What Makes a Better Minibinder for a STAS/SEC14 Domain Protein

The target is a STAS/SEC14 domain-containing protein from Rufibacter, and the binder is a small three-helix protein.

Target sequence: MMESQGMDPQGMEVLASSDSYVLECSSQHGLGRLTFRKKPSAMEYQAAISHFCDQVLKRGFRLMLFNNLEAGLISQDEKDWSRFYIENLLPNCSLRKMASVVGGNALQRMIISDMHQQGKHPYRLECFASEQEALAWLLA
Starting binder sequence: NEEARRENAEAFRELFRFFMRVQEKVRNGEISLDEALELVEKEAEKEKGIPKEILEAFLSFARRFLEKDDRRLRQ

Modelled complex:
Amino acid sequence: MMESQGMDPQGMEVLASSDSYVLECSSQHGLGRLTFRKKPSAMEYQAAISHFCDQVLKRGFRLMLFNNLEAGLISQDEKDWSRFYIENLLPNCSLRKMASVVGGNALQRMIISDMHQQGKHPYRLECFASEQEALAWLLA
Amino acid sequence: NEEARRENAEAFRELFRFFMRVQEKVRNGEISLDEALELVEKEAEKEKGIPKEILEAFLSFARRFLEKDDRRLRQ
């Protein structure tokens, strides 16, 4: 079985694209990637997260990647919203790892780190300063 | 067992989608906070497959966010 075409990180297939985000996948790796193009409104953030989770359930992704480098500071309300939704929805699927890429904002990193300390889900959650580091961890 | 967990996830997904539609109506001023809370509570009562602990957490969560949506509309 040849996997060379699916090993390229740039080989992601676009599932949805808008002004605020792009949702992509690699079927070969079972990987979904949500990338924010700019700081989303609360409604745009919730819609993007909801759409990503729908695709995880539909396609059976084992790996999720959130690229928040262009998202700006995501409010605690939006983080609480997504945490509640994800933690009650995704433990009942095939998900194994979830990676979040945040900029150099130490506070935002700390808030995202707290998500993986809840301990009630079968998947691992980690934060990274770059997408390259996140992908290396997801694909290991 | 996995079938029960899958059924619970689908029921939760449907309930949460209903909540998101109610959220949108509050944001748009189509319904009052009190109407929204009543709608969500009634829909939650219809869900027989969701464990009571999760349902109670959902209702507490929904109230918190609907109240925030209402405040944003009023400012």

No laboratory measurements stand behind what follows: the structures and the binding outcomes are all computational predictions.

The site on the target is mostly helical. Trp81, Phe84, Tyr85, Leu57 and Leu89 offer greasy and aromatic surface. Asp54, Asp77 and Asp80 supply negative charge, while Ser50, Gln46, Asn88 and the loop residue Asn92 are polar. The binder meets this surface with helices 1 and 3. In the starting model, binder Phe12, Phe16, Phe58, Phe61 and Phe65 cover the aromatic patch, while Arg13, Arg17, Arg64, Lys68 and Arg72 face the aspartates. Each variant below is compared with the working design, meaning the best design so far.

Trial 1. Is binding to the target enhanced by the Arg13 to Leu, Phe16 to Leu variant? Both positions are on helix 1. Arg13 forms a salt bridge with target Asp54 and rests against Leu89; Phe16 lies against Trp81, Phe84 and Tyr85.
Result: No, predicted binding is diminished, and the working design stands. The model gives no trustworthy placement for the variant, so its new contacts are unknown. A likely reason is that Leu13 cannot pair with Asp54, though the effect of Leu16 is not separated from it.

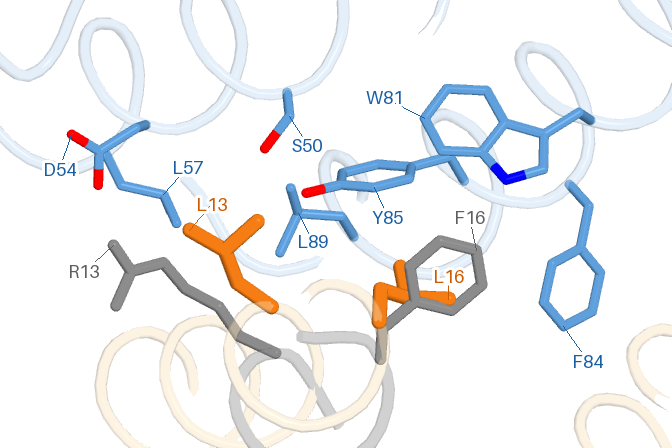
Close-up of Arg13 to Leu and Phe16 to Leu, old side chains gray, new ones orange, and target residues including Asp54, Trp81, Phe84 and Tyr85 blue. These views use one predicted model apiece and draw its polar contacts as dashes; the text counts only contacts that most of the models share.

Trial 2. Does combining Phe65 to Leu with Arg72 to Lys weaken the interaction between the binder and the target? On helix 3, Phe65 packs against target Asp77 and Trp81, and Arg72 makes a salt bridge with Asp77.
Result: Yes, the interaction is predicted to weaken, and neither substitution is kept. The variant's pose is too uncertain to read contacts from. Lys72 preserves the positive charge, so the loss of an aromatic ring beside Trp81 may matter more, but the pair is not tested apart.

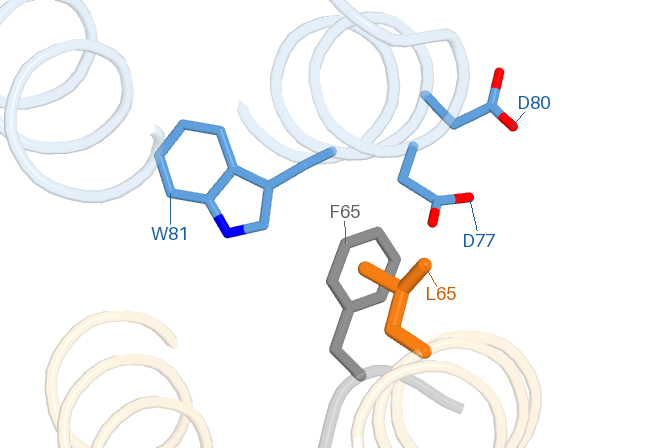
Close-up of Phe65 to Leu near target Asp77, Asp80 and Trp81.

Trial 3. Is the Lys68 to Tyr, Arg72 to Asp variant an improvement over the working design? Both helix 3 residues form salt bridges with target Asp77, and Lys68 also packs against it.
Result: No, it is a predicted step backward, and the working design is unchanged. No dependable pose emerges. The chemistry still suggests a reason: two positive charges facing Asp77 are gone, and Asp72 adds a negative one that an aspartate should repel.

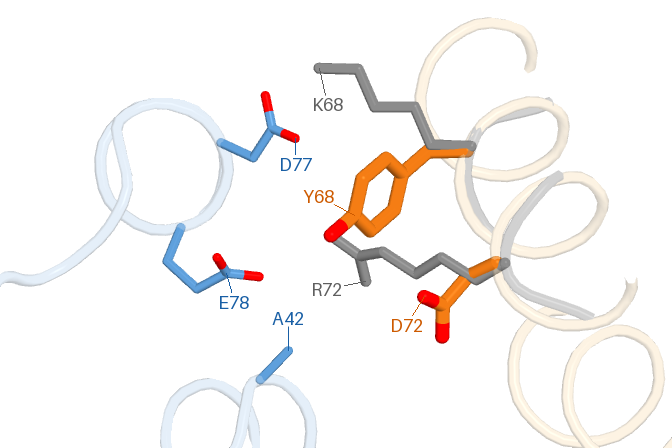
Close-up of Lys68 to Tyr and Arg72 to Asp, with the variant laid onto the earlier design's pose, near target Asp77 and Glu78.

Trial 4. Explain whether the Arg5 to Phe, Phe61 to Leu variant gains or loses affinity for the target. Arg5, near the start of helix 1, rests on target Asn92; Phe61, on helix 3, packs against Trp81 and Phe84.
Result: It loses affinity, according to the prediction, and is set aside. Its contacts cannot be resolved with confidence. Leu61 is still greasy but lacks the ring that faces two target aromatics, which may contribute; the share due to Phe5 is unknown.

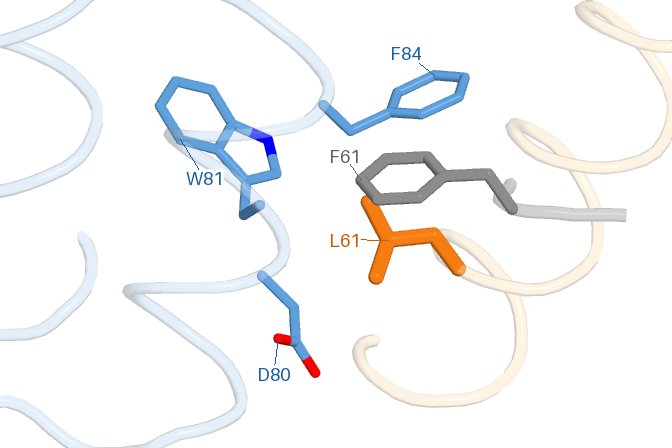
Close-up of Phe61 to Leu near target Asp80, Trp81 and Phe84.

Trial 5. Should I prioritize Met20 to Tyr when choosing which binders to make? Met20 sits on helix 1 and packs against target Ser50 and Trp81.
Result: No, deprioritize it; predicted binding falls, and Met20 stays. The model does not settle on a clear arrangement for Tyr20. Perhaps the bulkier, more rigid ring fits less well here than flexible methionine, even with an aromatic neighbor.

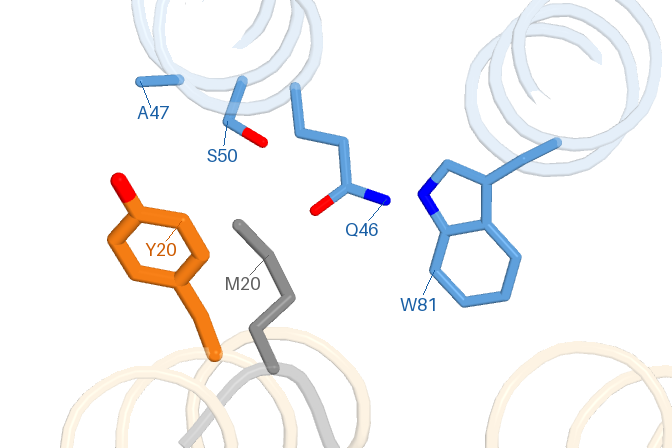
Close-up of Met20 to Tyr near target Gln46, Ala47, Ser50 and Trp81.

Trial 6. Is binding enhanced by the Phe12 to Leu, Ile54 to Val variant? Phe12, on helix 1, packs against target Phe84, Tyr85 and Asn88. Ile54, on helix 3, makes only marginal contact with Asn88.
Result: No, predicted binding is diminished, and both original residues remain. The new interface cannot be placed reliably. Since Ile54 contributes so little contact, the smaller, non-aromatic side chain at position 12 is the likelier cause, but this variant does not prove it.

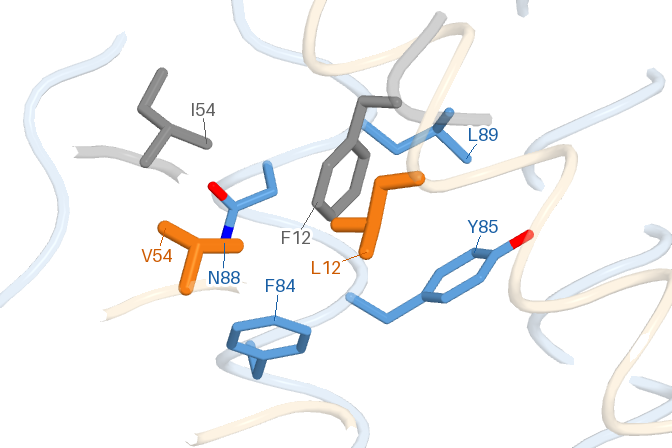
Close-up of Phe12 to Leu and Ile54 to Val near target Phe84, Tyr85, Asn88 and Leu89.

Trial 7. Does Phe12 to Ser weaken the interaction between the binder and the target? The same phenylalanine, in contact with target Phe84, Tyr85 and Asn88, is now replaced alone.
Result: Yes, the predicted weakening is large, and Phe12 is retained. The variant has no well-defined pose. Here the effect belongs to one position: serine is small and polar, so it probably leaves the greasy faces of Phe84 and Tyr85 poorly covered.

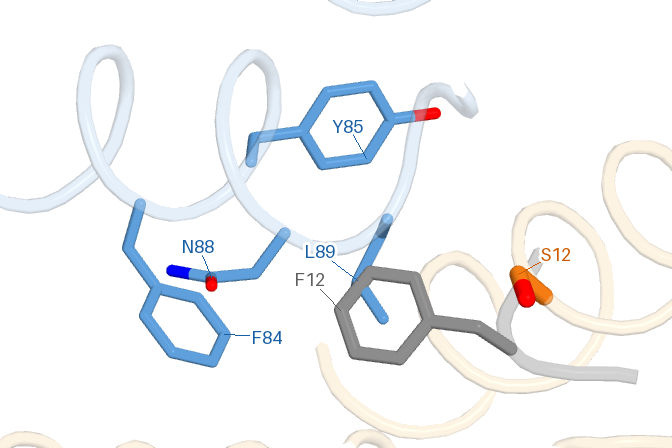
Close-up of Phe12 to Ser near target Phe84, Tyr85, Asn88 and Leu89.

Trial 8. Is the Phe61 to Thr variant an improvement over the working design? Phe61 packs against target Trp81 and Phe84 from helix 3.
Result: No, it is a step backward in the prediction, and Phe61 stays. Where Thr61 would sit is not predicted with any certainty. This substitution stands alone, so the drop can be assigned to position 61; threonine probably offers too little greasy surface to the two aromatics.

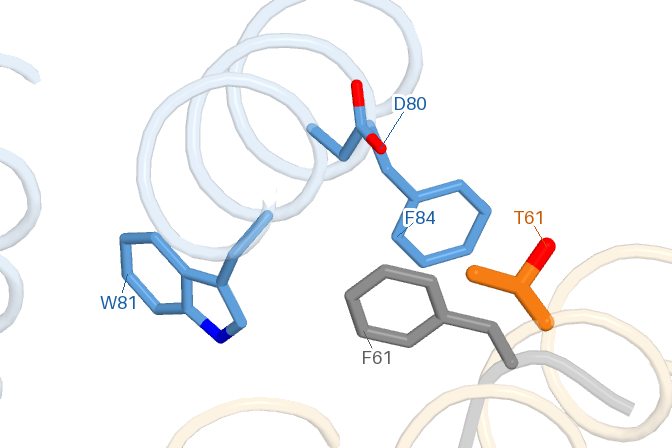
Close-up of Phe61 to Thr near target Asp80, Trp81 and Phe84.

Trial 9. Explain whether the Asn8 to Phe variant gains or loses affinity compared with the working design. Asn8 lies on helix 1 and has no lasting contact with the target.
Result: It gains affinity by a wide predicted margin, and Phe8 is carried forward into the working design. In the model, Phe8 only grazes target Asn88. Adding a large greasy side chain at the interface edge may help, but this slight contact does not explain so large a gain.

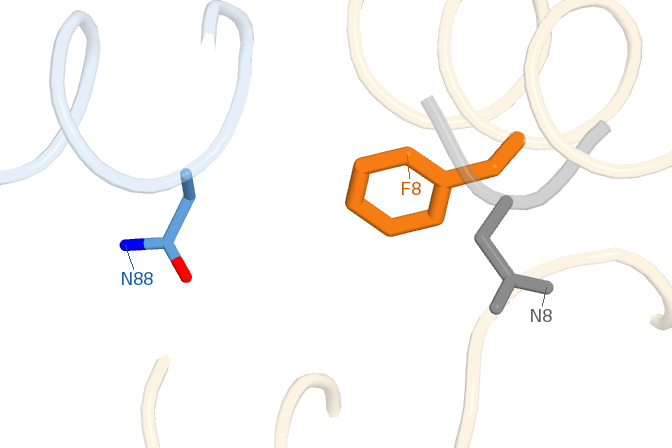
Close-up of Asn8 to Phe near target Asn88.

Trial 10. Should I prioritize Ala9 to Leu when choosing which binders to make? Ala9, next to the new Phe8, lightly touches target Leu57 and Leu89.
Result: No, deprioritize it; predicted binding falls sharply, and Ala9 stays. Leu9 actually makes firmer contact, with Leu89 and Asn92, so the listed contacts do not account for the loss. One possible inference is that the added bulk crowds a tight spot.

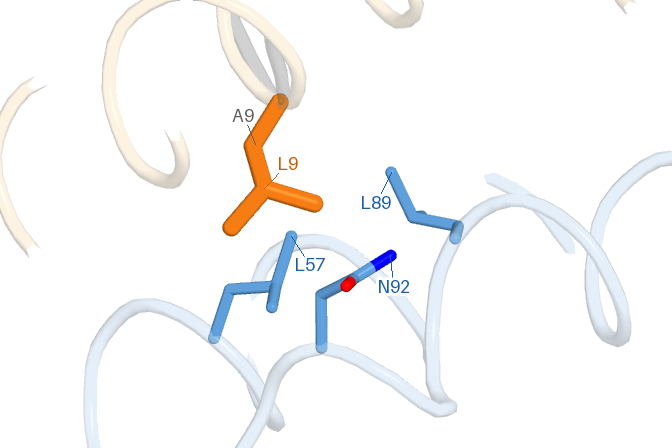
Close-up of Ala9 to Leu near target Leu57, Leu89 and Asn92.

Trial 11. Is binding enhanced by the Arg5 to Lys, Phe16 to Met variant? In the current working design, Arg5 no longer holds a steady target contact, while Phe16 packs against Trp81, Phe84 and Tyr85.
Result: Yes, strongly enhanced in the prediction, and both substitutions are carried forward. Met16 keeps all three aromatic partners, and Lys5 now rests on Asn92. Nearby, Phe8 reaches Asn92 and Ala9 reaches Leu57, while Arg13 loses Leu89, Glu24 loses Met43 and Ala57 loses Phe84. Methionine is greasy and flexible, which may suit this patch, but the two changes are not separated.

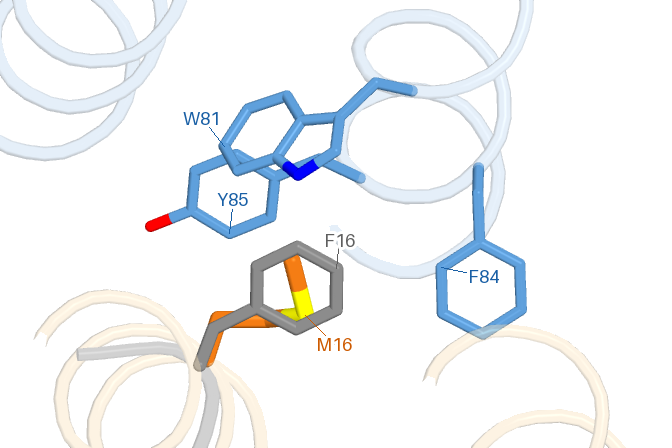
Close-up of Phe16 to Met near target Trp81, Phe84 and Tyr85.

Trial 12. Does combining Arg17 to His with Lys42 to Glu weaken the interaction? Arg17, on helix 1, makes only faint contact with target Asp54. Lys42, on helix 2, does not touch the target.
Result: No, the interaction is predicted to tighten, a plain gain, and both substitutions join the working design. His17 hydrogen-bonds to Ser50 and Asp54, a polar match that may explain the improvement. Glu42 still makes no contact, and its contribution cannot be isolated.

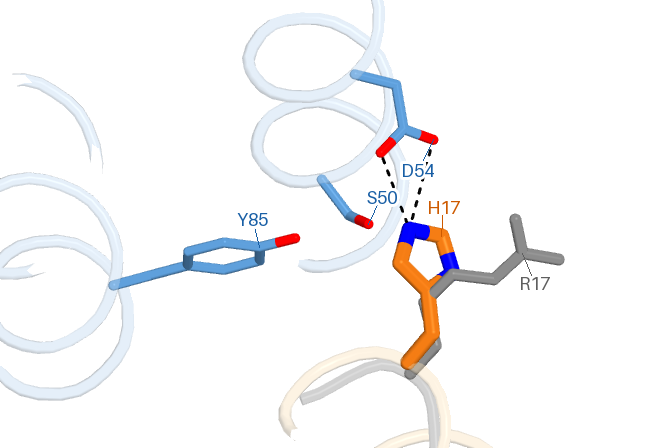
Close-up of Arg17 to His near target Ser50, Asp54 and Tyr85.

Trial 13. Is the Gln23 to His variant an improvement over the working design? Gln23, on helix 1, hydrogen-bonds to target Trp81.
Result: No, it is a large predicted step backward, and Gln23 stays. His23 has no steady target contact. Elsewhere, Phe8 leaves Asn92, Arg13 leaves Leu57 and His17 loses its bond to Asp54; Met20 gains Gln46, Ala57 gains Phe84 and Phe61 gains Asp80. The lost polar contact at position 23 and the wider rearrangement may both contribute.

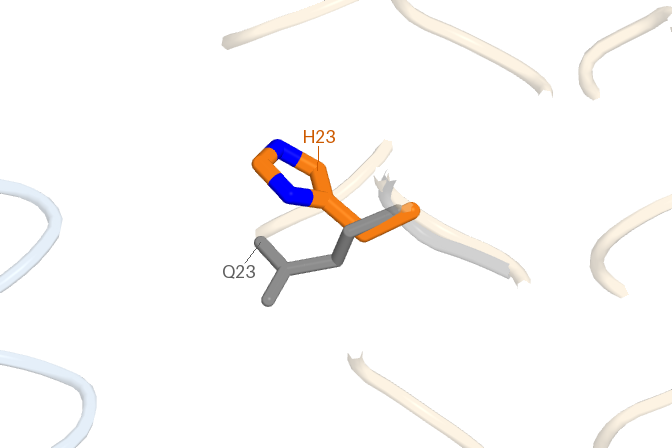
Close-up of Gln23 to His, with the old binder laid onto the new pose and no target residue close enough to be drawn.

Trial 14. Explain whether the Ala9 to Trp variant gains or loses affinity. Ala9 now packs against target Leu57.
Result: It loses affinity, by a large predicted margin, and Ala9 is kept. Trp9 spreads over Leu57, Leu89, Asn92 and Cys93, and Glu24 regains Met43. In exchange, Phe8 loses Asn92, Phe12 loses Tyr85 and Arg13 loses its salt bridge with Asp54. The big side chain probably displaces better-placed neighbors.

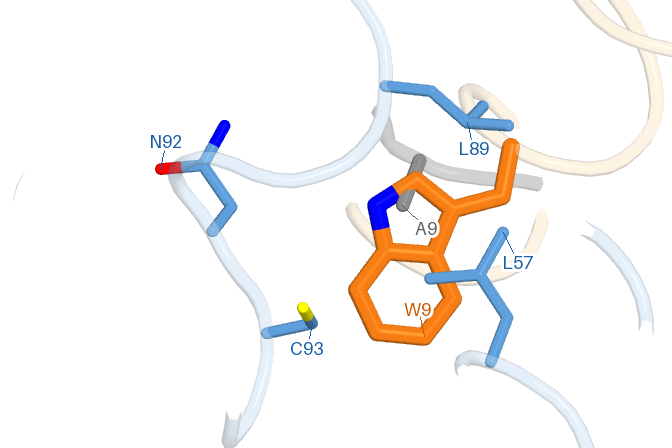
Close-up of Ala9 to Trp near target Leu57, Leu89, Asn92 and Cys93.

Trial 15. Should I prioritize Gln23 to Lys when choosing which binders to make? Gln23 again starts with its hydrogen bond to target Trp81.
Result: No, deprioritize it; predicted binding falls far below the working design, which is unchanged. Lys23 brushes Asp77 but forms no salt bridge. Lys5 and Phe8 both lose Asn92, and Arg13 loses Leu57, while Met20, Ala57 and Phe61 gain Gln46, Phe84 and Asp80 respectively. A positive charge near an aspartate apparently does not make up for what is lost.

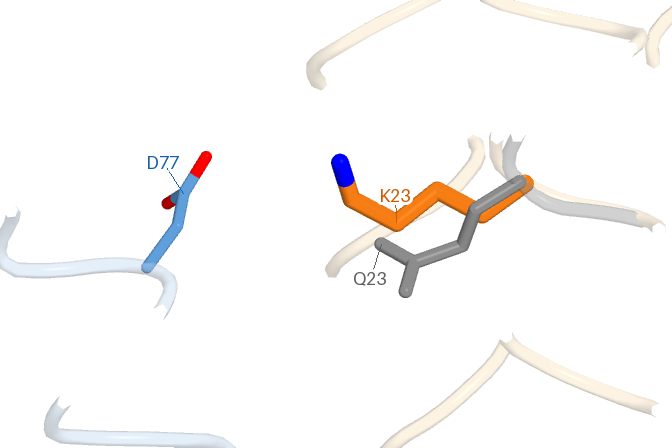
Close-up of Gln23 to Lys near target Asp77, with the old binder laid onto the new pose.

Trial 16. Is binding enhanced by the Arg13 to Tyr, Phe19 to Tyr variant? Arg13 packs against target Asp54 and Leu57 and forms a salt bridge with Asp54. Phe19, also on helix 1, only skims Trp81.
Result: No, predicted binding is essentially unaltered, and the working design is retained. Tyr13 gives up the salt bridge but touches Asp54, Leu57 and Lys58, with a hydrogen bond to Lys58. Tyr19 packs against Trp81 and hydrogen-bonds to it. Ala9 gains Asn92, and Gln23 trades its bond to Trp81 for one to Gln46. Gains and losses may simply offset each other.

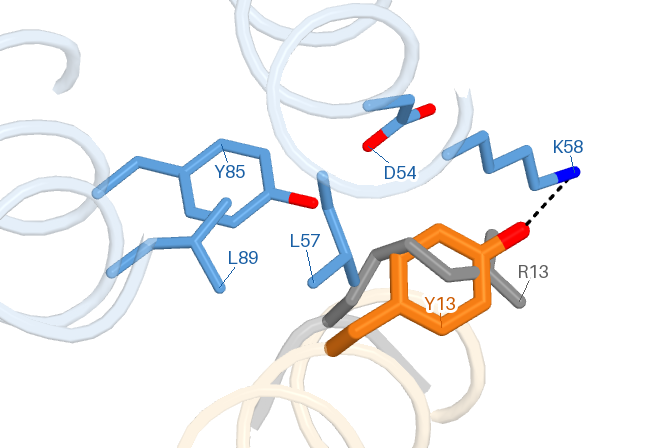
Close-up of Arg13 to Tyr near target Asp54, Leu57, Lys58, Tyr85 and Leu89.

Trial 17. Does combining Phe12 to Leu with Arg13 to Lys weaken the interaction? Phe12 packs against target Phe84, Tyr85, Asn88 and Leu89; Arg13 packs against Asp54 and Leu57 and forms a salt bridge with Asp54.
Result: Yes, the predicted weakening is large, and neither substitution is adopted. Leu12 keeps Asn88 and Leu89 but loses both aromatics. Lys13 still packs against Asp54 and Leu57, without the salt bridge. Both losses plausibly hurt, though their shares cannot be divided.

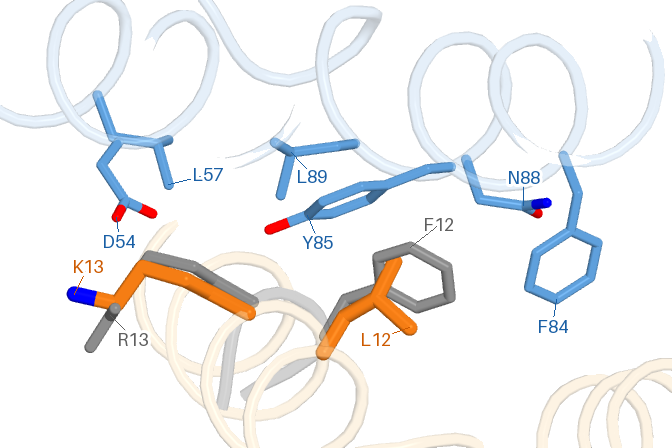
Close-up of Phe12 to Leu and Arg13 to Lys near target Asp54, Leu57, Phe84, Tyr85, Asn88 and Leu89.

The best design overall is the working design reached in trial 12. It carries Lys5, Phe8, Met16, His17 and Glu42, and is predicted to bind far better than the starting design.

Final binder sequence: NEEAKREFAEAFRELMHFFMRVQEKVRNGEISLDEALELVEEEAEKEKGIPKEILEAFLSFARRFLEKDDRRLRQ

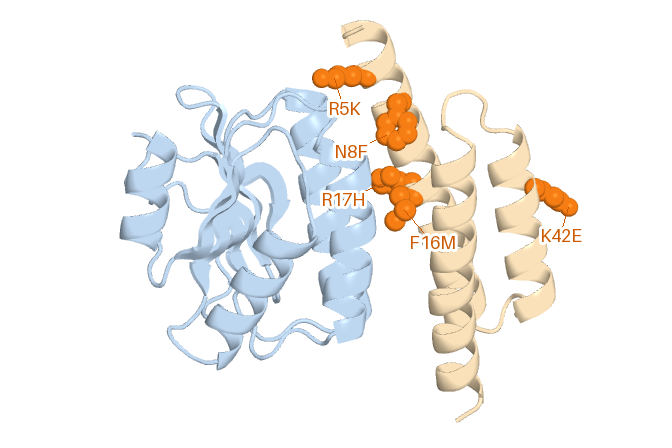
The whole final complex, with the target pale blue, the binder pale orange, and the side chains that differ from the start shown as orange spheres.

What this target wants from a binder

The predictions favor a greasy core on helices 1 and 3, set against target Trp81, Phe84 and Tyr85. Position 12 is best left as phenylalanine: serine alone costs a great deal, and leucine does poorly in both pairings tried. Position 61 also favors phenylalanine, since threonine alone is worse. Phenylalanine at 65 looks sensible, though it was only tested alongside a second change. Position 16 accepts methionine, at least together with Lys5, and position 20 prefers methionine to tyrosine. Phe8 is the clearest single gain, even if its contacts explain little of it.

Around that core, the target's aspartates favor positive or hydrogen-bonding partners. Lys68 and Arg64 face Asp77, with Arg64 also reaching Asp80; replacing Lys68 and Arg72 together with tyrosine and aspartate is unfavorable. His17 suits Ser50 and Asp54, with the caveat that it arrived with Glu42. Position 13 is more forgiving: arginine works, and tyrosine holds level when paired with Tyr19.

Two positions call for restraint. Keep position 9 small, because leucine and tryptophan both lower predicted binding sharply despite touching more of the target. Keep glutamine at 23, because histidine and lysine both do much worse. The broader lesson is that extra contact at one position is no guarantee of better predicted binding if its neighbors lose their places.